Side-chain swaps in an antibody Fv against a heavy-metal-associated domain

The binder covers a helical face of the target and the loop and strand beside it, a surface of mixed charged, polar and nonpolar side chains. The target is a heavy-metal-associated domain-containing protein from Promicromonospora, possibly just one domain of it. All structures and outcomes here are computed predictions, and real binding may differ.

Target sequence: MRTTELYVNTGTCEHCRRALFTELSAVPGVWRVRIDATSGLVTFRTLSPVDRTRVETAVTDAGFEVRAWR

Starting design: VH: EVQLVESGGGLVQPGGSLRLSCAASGFTFSDYYMHWVRQAPGKGLEWVGAIGVGRGRTNYADSVKGRFTISADTSKNTAYLQMNSLRAEDTAVYYCARTDYEIDSRFFAYWGQGTLVTVSS VL: DIQMTQSPSSLSASVGDRVTITCRASQVIDMALAWYQQKPGKAPKLLIYAADELQSGVPSRFSGSGSGTDFTLTISSLQPEDFATYYCQQATGDSLTFGQGTKVEIK

Predicted starting complex, target first:
């Protein structure tokens, strides 16, 4: 199991963050999504390394942009 | 206050069709996944499927794929379960359920009270 | 699909007893597991999420433990209102599955 971290753009509305949560939680094997509205830090857990392209697609679909992976 | 109210259950013959509704209130409907979970009389819980209301993505249990369709109408804050080609084993109480953003998208913190579907000759 | 197997299928207990219910997943699910309580004629009620997190409003006599494939729900001192059926549920994949249930009855 693994915790994955990335940063997204900040300053978004509550509904936008809920949309991000929903889109990321739909990625297979992703759970325990956490979003820090102030820092833009997003964390989640997976059993194996995540497909970054699918995560970036989910982020973009929610109207966000990945700023950095950690 | 989050409320989920199912309706549309009833008696239907094998091979028939029925549409269930889940009226939602107390939250921004388009932000969430809505799930359907059923329970045959005297039996356990079985997940049926889900819809991400905002994007319309659906997922189904293998037991209902091809026969059931989940949809949502954001103007009415209502999710639907269209059931076709019904079989006796589809007899159950059908619940709609919602997750809680503060917990995780797949743990069901909110449930309706259910609607009974009976499939019988 | 991930199969969830609960044990025992039923048990009889007295008020004040310590009760332990187990749930096994057919494959590793990390801690992505919930426990629900259901009384006759009622919808399920979430008790425990993420294997060991207590849902708001749930009494502290309920606890969960485990990781990977083997999980436990414990009621430290059974109360009259705890006689119900309990279900585990895995939350790892798009397809969600429940255990068969464990009925806790009055001895």
């Amino acid at each position: 199991m693994r915790t994955t971290e990335l940063y997204v753009n900040t300053g978004t509305c509550e509904h936008c963050r809920r949309a991000l949560f929903t889109e990321l939680s739909a990625v297979p094997g992703v759970w325990r999504v956490r979003i820090d509205a102030t820092s833009g830090l997003v964390t989640f857990r997976t059993l194996s390394p995540v497909d970054r392209t699918r995560v970036e697609t989910a982020v973009t679909d929610a109207g966000f942009e990945v700023r950095a992976w950690r | 206050e989050v409320q989920l109210v199912e309706s549309g259950g009833g008696l239907v013959q094998p091979g028939g069709s029925l549409r269930l509704s889940c009226a939602a209130s107390g939250f921004t409907f388009s932000d969430y996944y809505m799930h359907w979970v059923r329970q045959a009389p005297g039996k356990g819980l079985e997940w049926v499927g889900a819809i991400g209301v905002g994007r319309g993505r659906t997922n189904y249990a293998d037991s209902v794929k091809g026969r059931f369709t989940i949809s949502a109408d954001t103007s009415k804050n209502t999710a639907y379960l269209q059931m076709n080609s019904l079989r006796a084993e589809d007899t159950a109480v059908y619940y709609c359920a919602r997750t809680d953003y503060e917990i995780d998208s797949r743990f069901f913190a909110y449930w309706g009270q259910g609607t009974l579907v009976t499939v019988s000759s | 699909d991930i199969q969830m197997t609960q044990s025992p299928s039923s048990l009889s207990a007295s008020v004040g007893d310590r009760v332990t219910i187990t749930c096994r997943a057919s494959q590793v699910i990390d801690m992505a597991l919930a426990w629900y309580q259901q009384k006759p004629g009622k919808a399920p009620k979430l008790l425990i999420y993420a294997a060991d997190e207590l849902q708001s409003g749930v009494p502290s006599r309920f606890s969960g433990s485990g990781s990977g494939t083997d999980f436990t729900l414990t009621i430290s001192s059974l109360q009259p209102e705890d006689f119900a059926t309990y279900y585990c549920q895995q939350a790892t994949g798009d397809s969600l599955t429940f255990g068969q249930g464990t009925k806790v009855e009055i001895k």

H: and L: mark the binder's heavy and light chains, and unprefixed residues belong to the target. Numbering runs sequentially along each chain.

Trial 1. The swaps are H:arginine 55 to asparagine and H:aspartate 104 to valine. In CDR-H2, H:Arg55 lies against Glu23 and forms a salt bridge with Asp61; in CDR-H3, H:Asp104 hydrogen-bonds to the Arg32 backbone. The variant ranks far worse than the starting design. It has no reliable pose, so neither swap can be singled out.

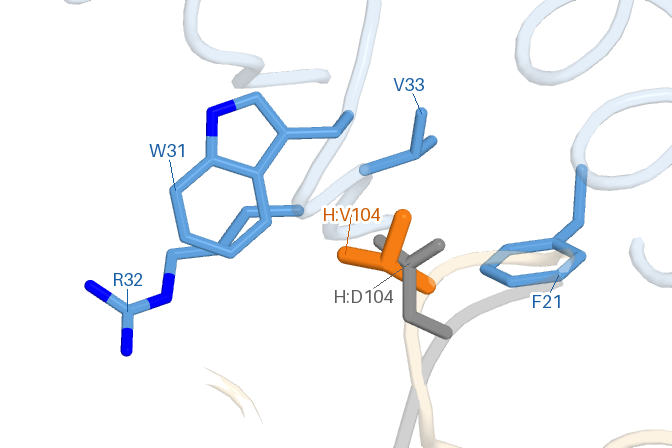
H:aspartate 104 to valine, laid onto the earlier pose near Phe21, Trp31 and Arg32, with the old side chain gray, the new one orange and target residues blue. Throughout, dashed lines are the polar contacts of just the one model drawn; the text counts only contacts that most of the models share.

Trial 2. H:tyrosine 32 to tryptophan enlarges a CDR-H1 ring that only grazes Arg18 and Thr22. The ranking hardly moves. The indole rests on Arg18, but H:Phe107 loses contact with Trp31, and the two changes may cancel.

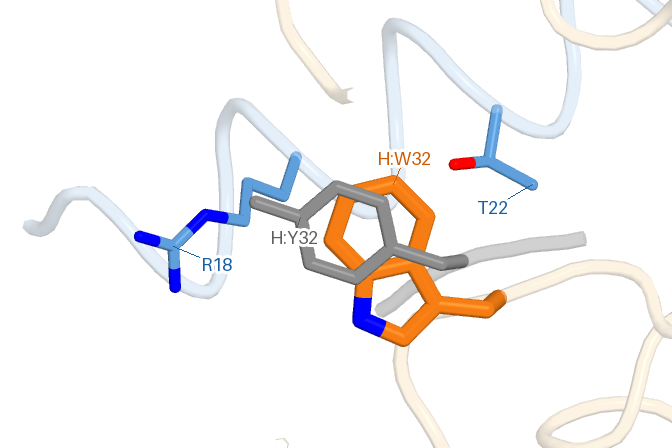
H:tyrosine 32 to tryptophan, with Arg18 and Thr22.

Trial 3. H:threonine 99 to histidine comes with H:tyrosine 101 to glutamate, both in CDR-H3. The threonine has no lasting target contact, while the tyrosine packs against Arg18 and Phe21. Predicted binding is about the same. H:Glu101 pairs with Arg18 and H:His99 brushes Thr22, but the H:Arg55–Asp61 and H:Arg57–Glu23 salt bridges disappear, perhaps offsetting the gain.

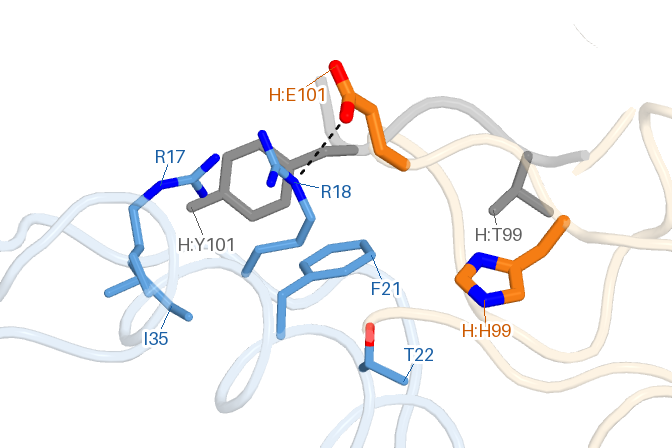
H:tyrosine 101 to glutamate and H:threonine 99 to histidine, with Arg18, Phe21 and Thr22.

Trial 4. This trial combines H:threonine 28 to valine, at a contact with His15, and H:serine 105 to asparagine, where the serine touches Phe21 and hydrogen-bonds to Ser25. It ranks level with the running best. H:Val28 only skims the target. H:Asn105 bonds to the Thr22 backbone and sits against Ser25, suggesting that another compact polar group can serve here.

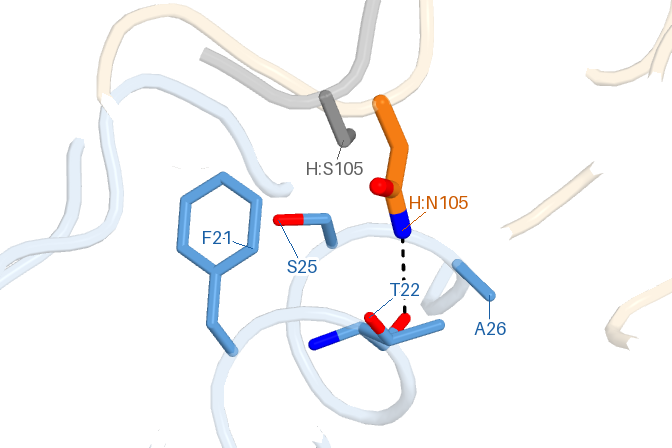
H:serine 105 to asparagine, with Phe21, Thr22, Ser25 and Ala26.

Trial 5. H:tyrosine 32 to histidine alters the ring near Arg18 and Thr22, and H:arginine 106 to alanine replaces a residue bonded to the Ser25 backbone. The pair is predicted to bind worse. No dependable pose emerges. Losing the arginine's reach and hydrogen-bond donors is a plausible cause, though the histidine may contribute.

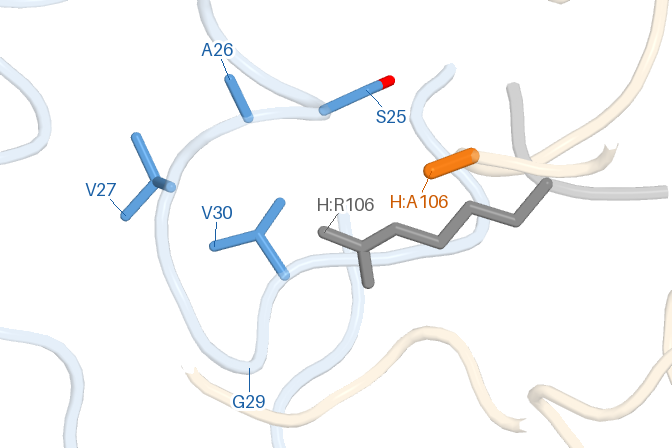
H:arginine 106 to alanine, with Ser25, Ala26 and Val27.

Trial 6. H:arginine 106 to histidine changes the same backbone partner, while L:alanine 50 to lysine lengthens a CDR-L2 residue lying against Trp31. This variant ranks worse, and its pose is uncertain. Both variants lacking H:Arg106 fall back, which hints that it matters, but lysine could also crowd Trp31.

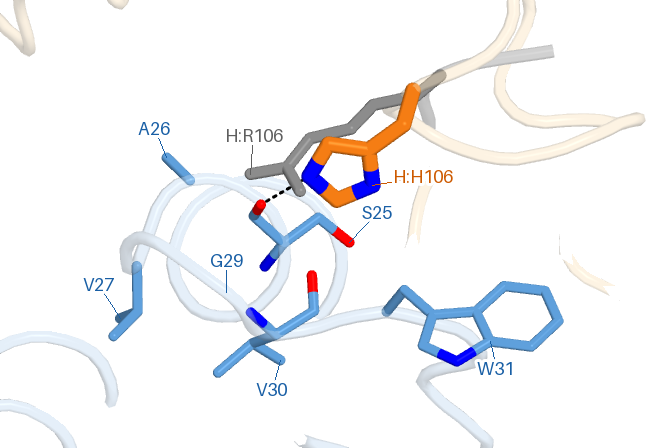
H:arginine 106 to histidine, with Ser25, Ala26 and Trp31.

Trial 7. The only swap is H:aspartate 104 to serine, at the hydrogen bond to the Arg32 backbone. The design is predicted to bind better and becomes the running best. The serine scarcely touches Phe21 and Ser25, but H:Ser105 gains hydrogen bonds with Thr22 and Ser25, and H:Tyr33 gains one with Glu23. H:Arg55 loses its salt bridge and H:Arg106 its bond to Ser25. A small neutral residue probably lets the loop settle differently against the helix.

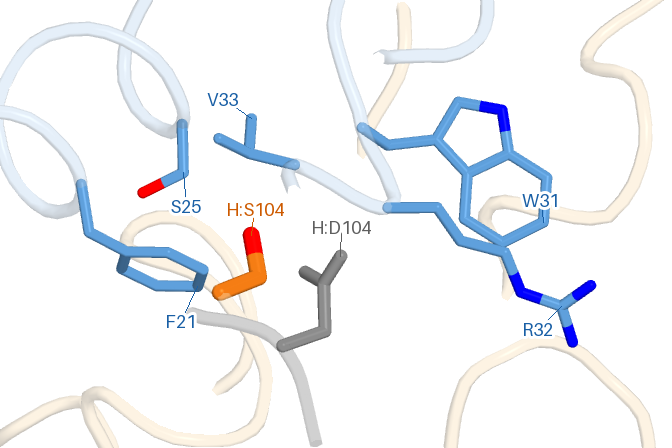
H:aspartate 104 to serine, with Phe21, Ser25, Trp31 and Arg32.

Trial 8. H:tyrosine 101 to glutamine removes the ring lying on Arg18 and Phe21. Against the new running best, the ranking is essentially unchanged. Glutamine keeps the Arg18 contact and hydrogen-bonds to Thr22, so an aromatic ring seems dispensable here.

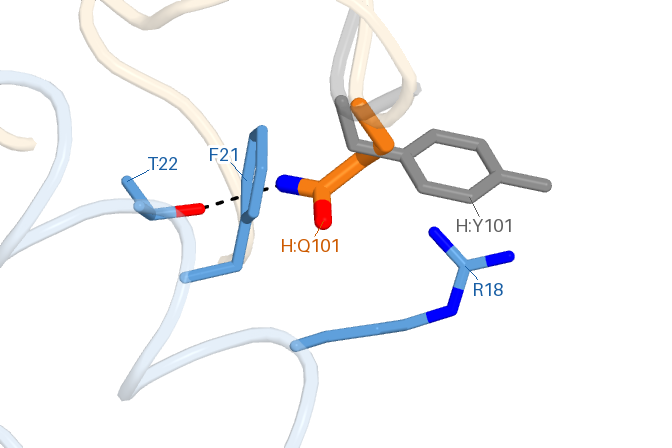
H:tyrosine 101 to glutamine, with Arg18, Phe21 and Thr22.

Trial 9. H:serine 105 to arginine is paired with L:isoleucine 29 to arginine. The serine hydrogen-bonds to Thr22 and Ser25 and rests on Ala26; the CDR-L1 isoleucine just reaches Leu47. The result is predicted to bind far worse, with no trustworthy pose. Arginine may be too long for the serine's close fit, or may disturb CDR-L1 by replacing a hydrophobic residue.

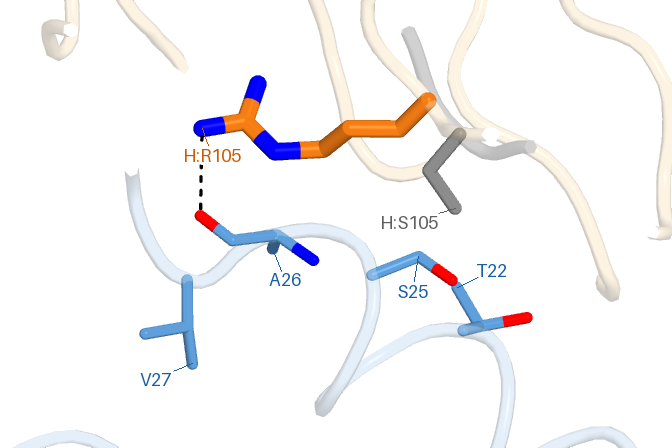
H:serine 105 to arginine, with Thr22, Ser25 and Ala26.

Trial 10. The swaps are H:tyrosine 101 to alanine, at Arg18 and Phe21, and L:threonine 92 to tyrosine, where the CDR-L3 backbone bonds to that of Gly29. The variant ranks worse. H:Ala101 still touches Arg18 but not Phe21, and L:Tyr92 keeps the backbone bond while adding packing on Gly29 and Leu47. Alanine may cover too little, or tyrosine may be too bulky; the contacts do not settle it.

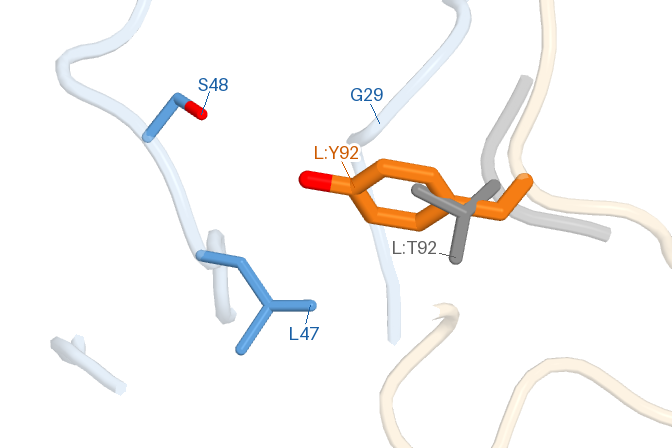
L:threonine 92 to tyrosine, with Gly29, Leu47 and Ser48.

Trial 11. H:serine 105 to valine removes the hydroxyl at Thr22 and Ser25, and L:aspartate 94 to tyrosine replaces a residue loosely beside Pro28 and Arg54. Together they are predicted to bind worse. L:Tyr94 packs on Pro28 and bonds to Arg54, but H:Val105 makes none of the serine's hydrogen bonds, and H:Tyr33 loses its bond to Glu23. These polar losses likely outweigh the new contacts.

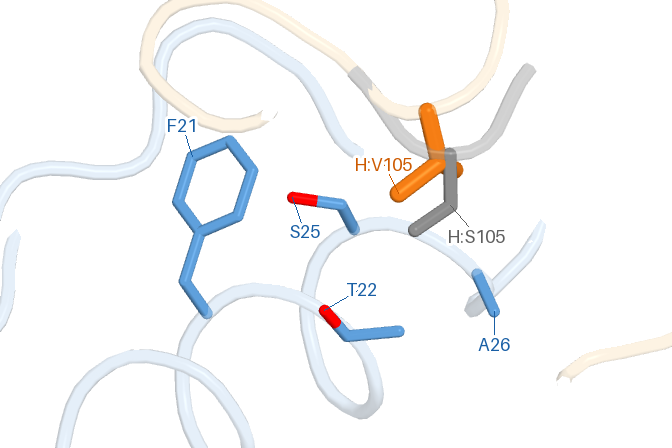
H:serine 105 to valine, with Thr22, Ser25 and Ala26.

Trial 12. H:tyrosine 33 to glutamate replaces a CDR-H1 ring that spans Thr22, Glu23 and Ala26 and hydrogen-bonds to Glu23. This single swap ranks far worse. The glutamate hardly meets the helix, and H:Ser105 loses its bonds to Thr22 and Ser25. Removing the ring and placing a negative charge near Glu23 probably unseats both loops.

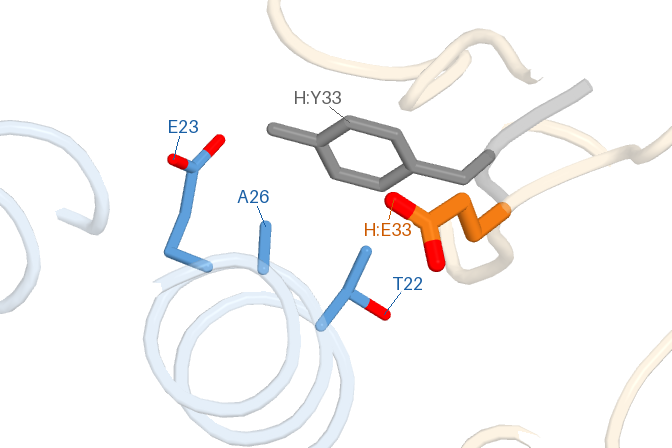
H:tyrosine 33 to glutamate, with Thr22, Glu23 and Ala26.

Trial 13. L:glycine 93 to leucine adds a side chain where CDR-L3 passes lightly by Pro28. The design is predicted to bind far worse. Leucine finds no stable target contact, while H:Tyr33 and H:Ser105 lose hydrogen bonds. Glycine may permit a loop shape or a close fit that leucine cannot, with effects reaching the heavy chain.

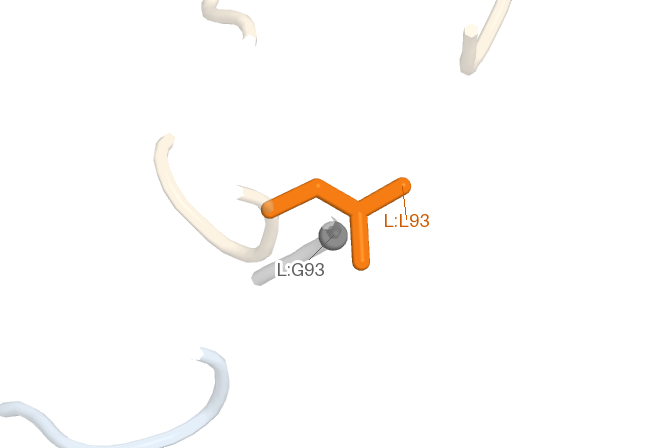
L:glycine 93 to leucine, with no target residue near enough to draw.

Trial 14. L:methionine 31 to glutamate changes a residue packed against Trp31, and L:threonine 92 to leucine changes the one bonded to the Gly29 backbone. The pair ranks better and is carried forward. L:Glu31 still lies on Trp31, now hydrogen-bonds to it, and forms a salt bridge with Arg32. L:Leu92 keeps the backbone bond and packs against Met1, Gly29 and Leu47. Charge pairing and hydrophobic packing may both help, despite H:Asp31 losing its bonds to Arg18 and Thr22 and L:Asp30 its bond to Trp31.

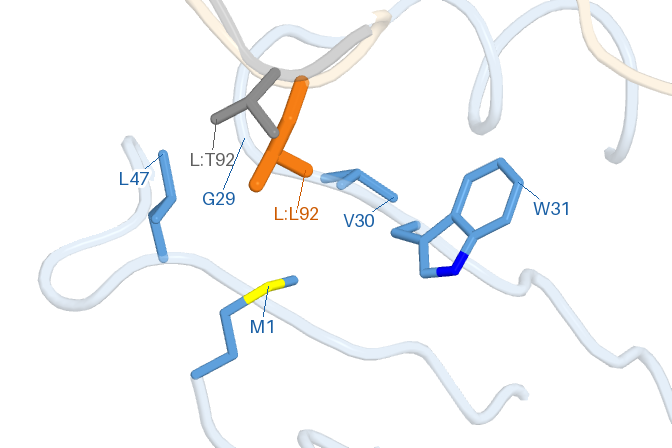
L:threonine 92 to leucine, with Met1, Gly29 and Leu47.

Trial 15. The swaps are H:aspartate 31 to threonine and L:aspartate 30 to asparagine. The former aspartate now only brushes His15 and Thr22; the latter touches Met1 and Trp31 and pairs with Arg45. The variant ranks far worse. H:Thr31 gains contact with His15 and Thr22, whereas L:Asn30 loses Arg45 and Trp31, and L:Leu92 leaves Met1. The missing light-chain salt bridge is the likelier cause.

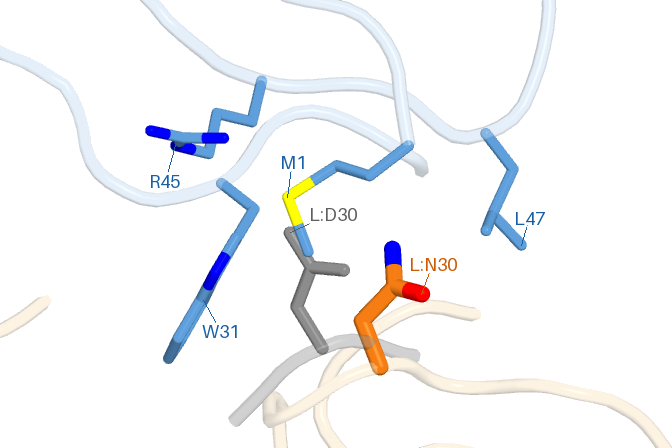
L:aspartate 30 to asparagine, with Met1, Trp31, Arg45 and Leu47.

Trial 16. H:tyrosine 101 to glutamate, at the Arg18 contact, returns alongside L:alanine 32 to leucine, at a contact with Trp31. This combination is predicted to bind far worse. H:Glu101 forms no salt bridge this time. L:Leu32 meets Gly29 and Trp31, but H:Phe107 loses Trp31 and H:Ser105 loses its bonds to Ser25. Since the glutamate was tolerated in trial 3, crowding by leucine is the stronger suspect, although the background differs.

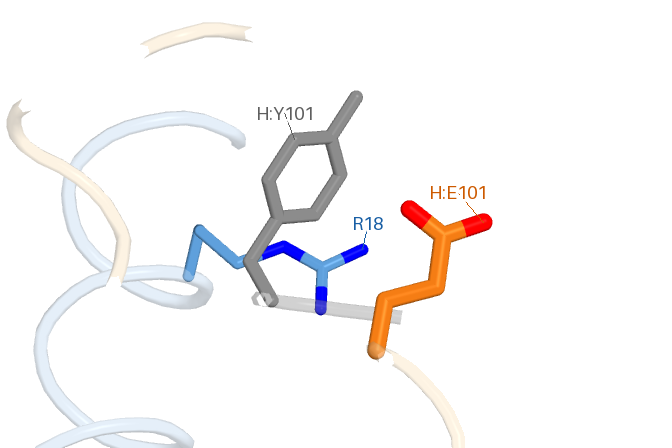
H:tyrosine 101 to glutamate, with Arg18.

Trial 17. H:arginine 55 to histidine is combined with H:tyrosine 101 to leucine. At this point the arginine rests on Asp61 without a salt bridge, and the tyrosine rests on Arg18. The design ranks better, and both swaps enter the running best. H:His55 keeps the Asp61 contact and hydrogen-bonds to Glu23, while H:Leu101 covers Arg18 and Thr22. Histidine may be a better-placed donor, and leucine may suit the nonpolar parts of those side chains; their shares cannot be separated.

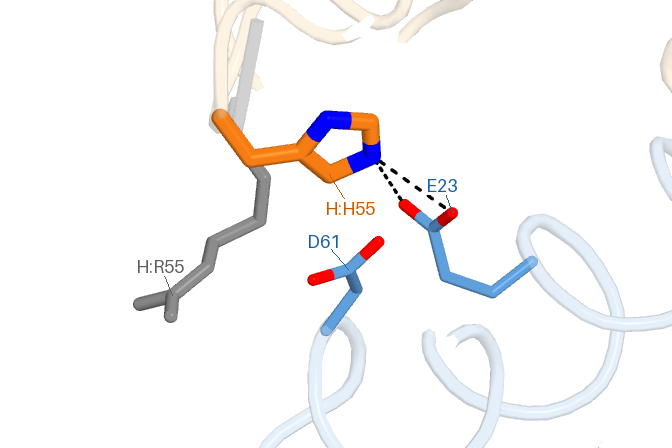
H:arginine 55 to histidine, with Glu23 and Asp61.

Trial 18. H:tyrosine 33 to isoleucine replaces the ring across Thr22, Glu23 and Ala26, and H:serine 104 to threonine enlarges a residue lightly touching Phe21 and Ser25. The variant is predicted to bind worse. H:Thr104 gains a bond to the Ser25 backbone and contact with Trp31, but H:Ile33 keeps only Thr22. As in trial 12, losing the tyrosine's breadth and hydroxyl probably costs the most.

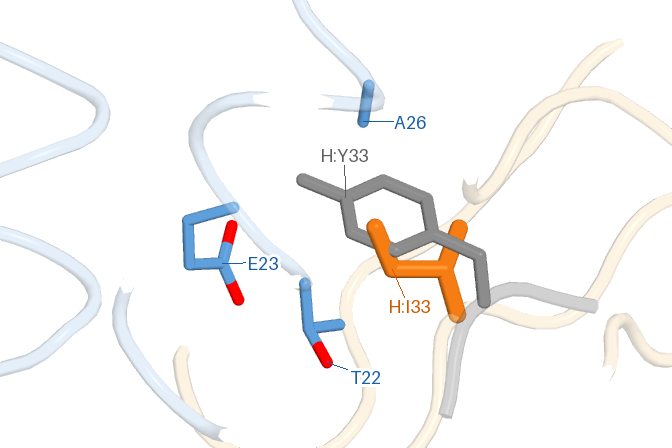
H:tyrosine 33 to isoleucine, with Thr22, Glu23 and Ala26.

The overall best is the design from trial 17, carrying H:Ser104, L:Glu31, L:Leu92, H:His55 and H:Leu101. It ranks far better than the start, and its predicted interface is confident.

Final design: VH: EVQLVESGGGLVQPGGSLRLSCAASGFTFSDYYMHWVRQAPGKGLEWVGAIGVGHGRTNYADSVKGRFTISADTSKNTAYLQMNSLRAEDTAVYYCARTDLEISSRFFAYWGQGTLVTVSS VL: DIQMTQSPSSLSASVGDRVTITCRASQVIDEALAWYQQKPGKAPKLLIYAADELQSGVPSRFSGSGSGTDFTLTISSLQPEDFATYYCQQALGDSLTFGQGTKVEIK

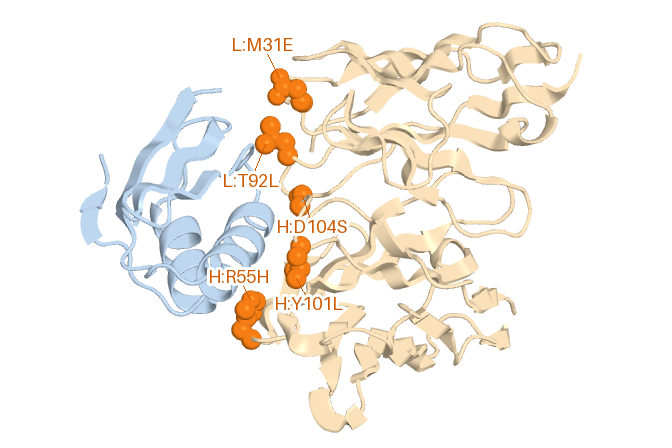
The final complex, with the target pale blue, the binder pale orange and the changed side chains as orange spheres.

On the helix from Arg18 to Ala26, the predictions favor tyrosine at H:33, a compact hydrogen-bonding residue at H:105 and a small neutral serine at H:104. H:Arg106 holds the end of that helix, and H:101 appears flexible, with leucine in the best design. The acidic Glu23 and Asp61 are met by the donors H:His55 and H:Arg57.

Around Trp31, the predictions favor H:Phe107 and small alanines at L:32 and L:50. The basic Arg45, Arg32 and Arg54 pair with acids at L:30, L:31 and L:94, and leucine at L:92 suits the nonpolar patch of Met1 and Leu47.

The clearest things to avoid are glutamate at H:33 and a bulky replacement for L:Gly93. Paired swaps also caution, less firmly, against arginine or valine at H:105, replacing H:Arg106, neutralizing L:Asp30 and crowding Trp31.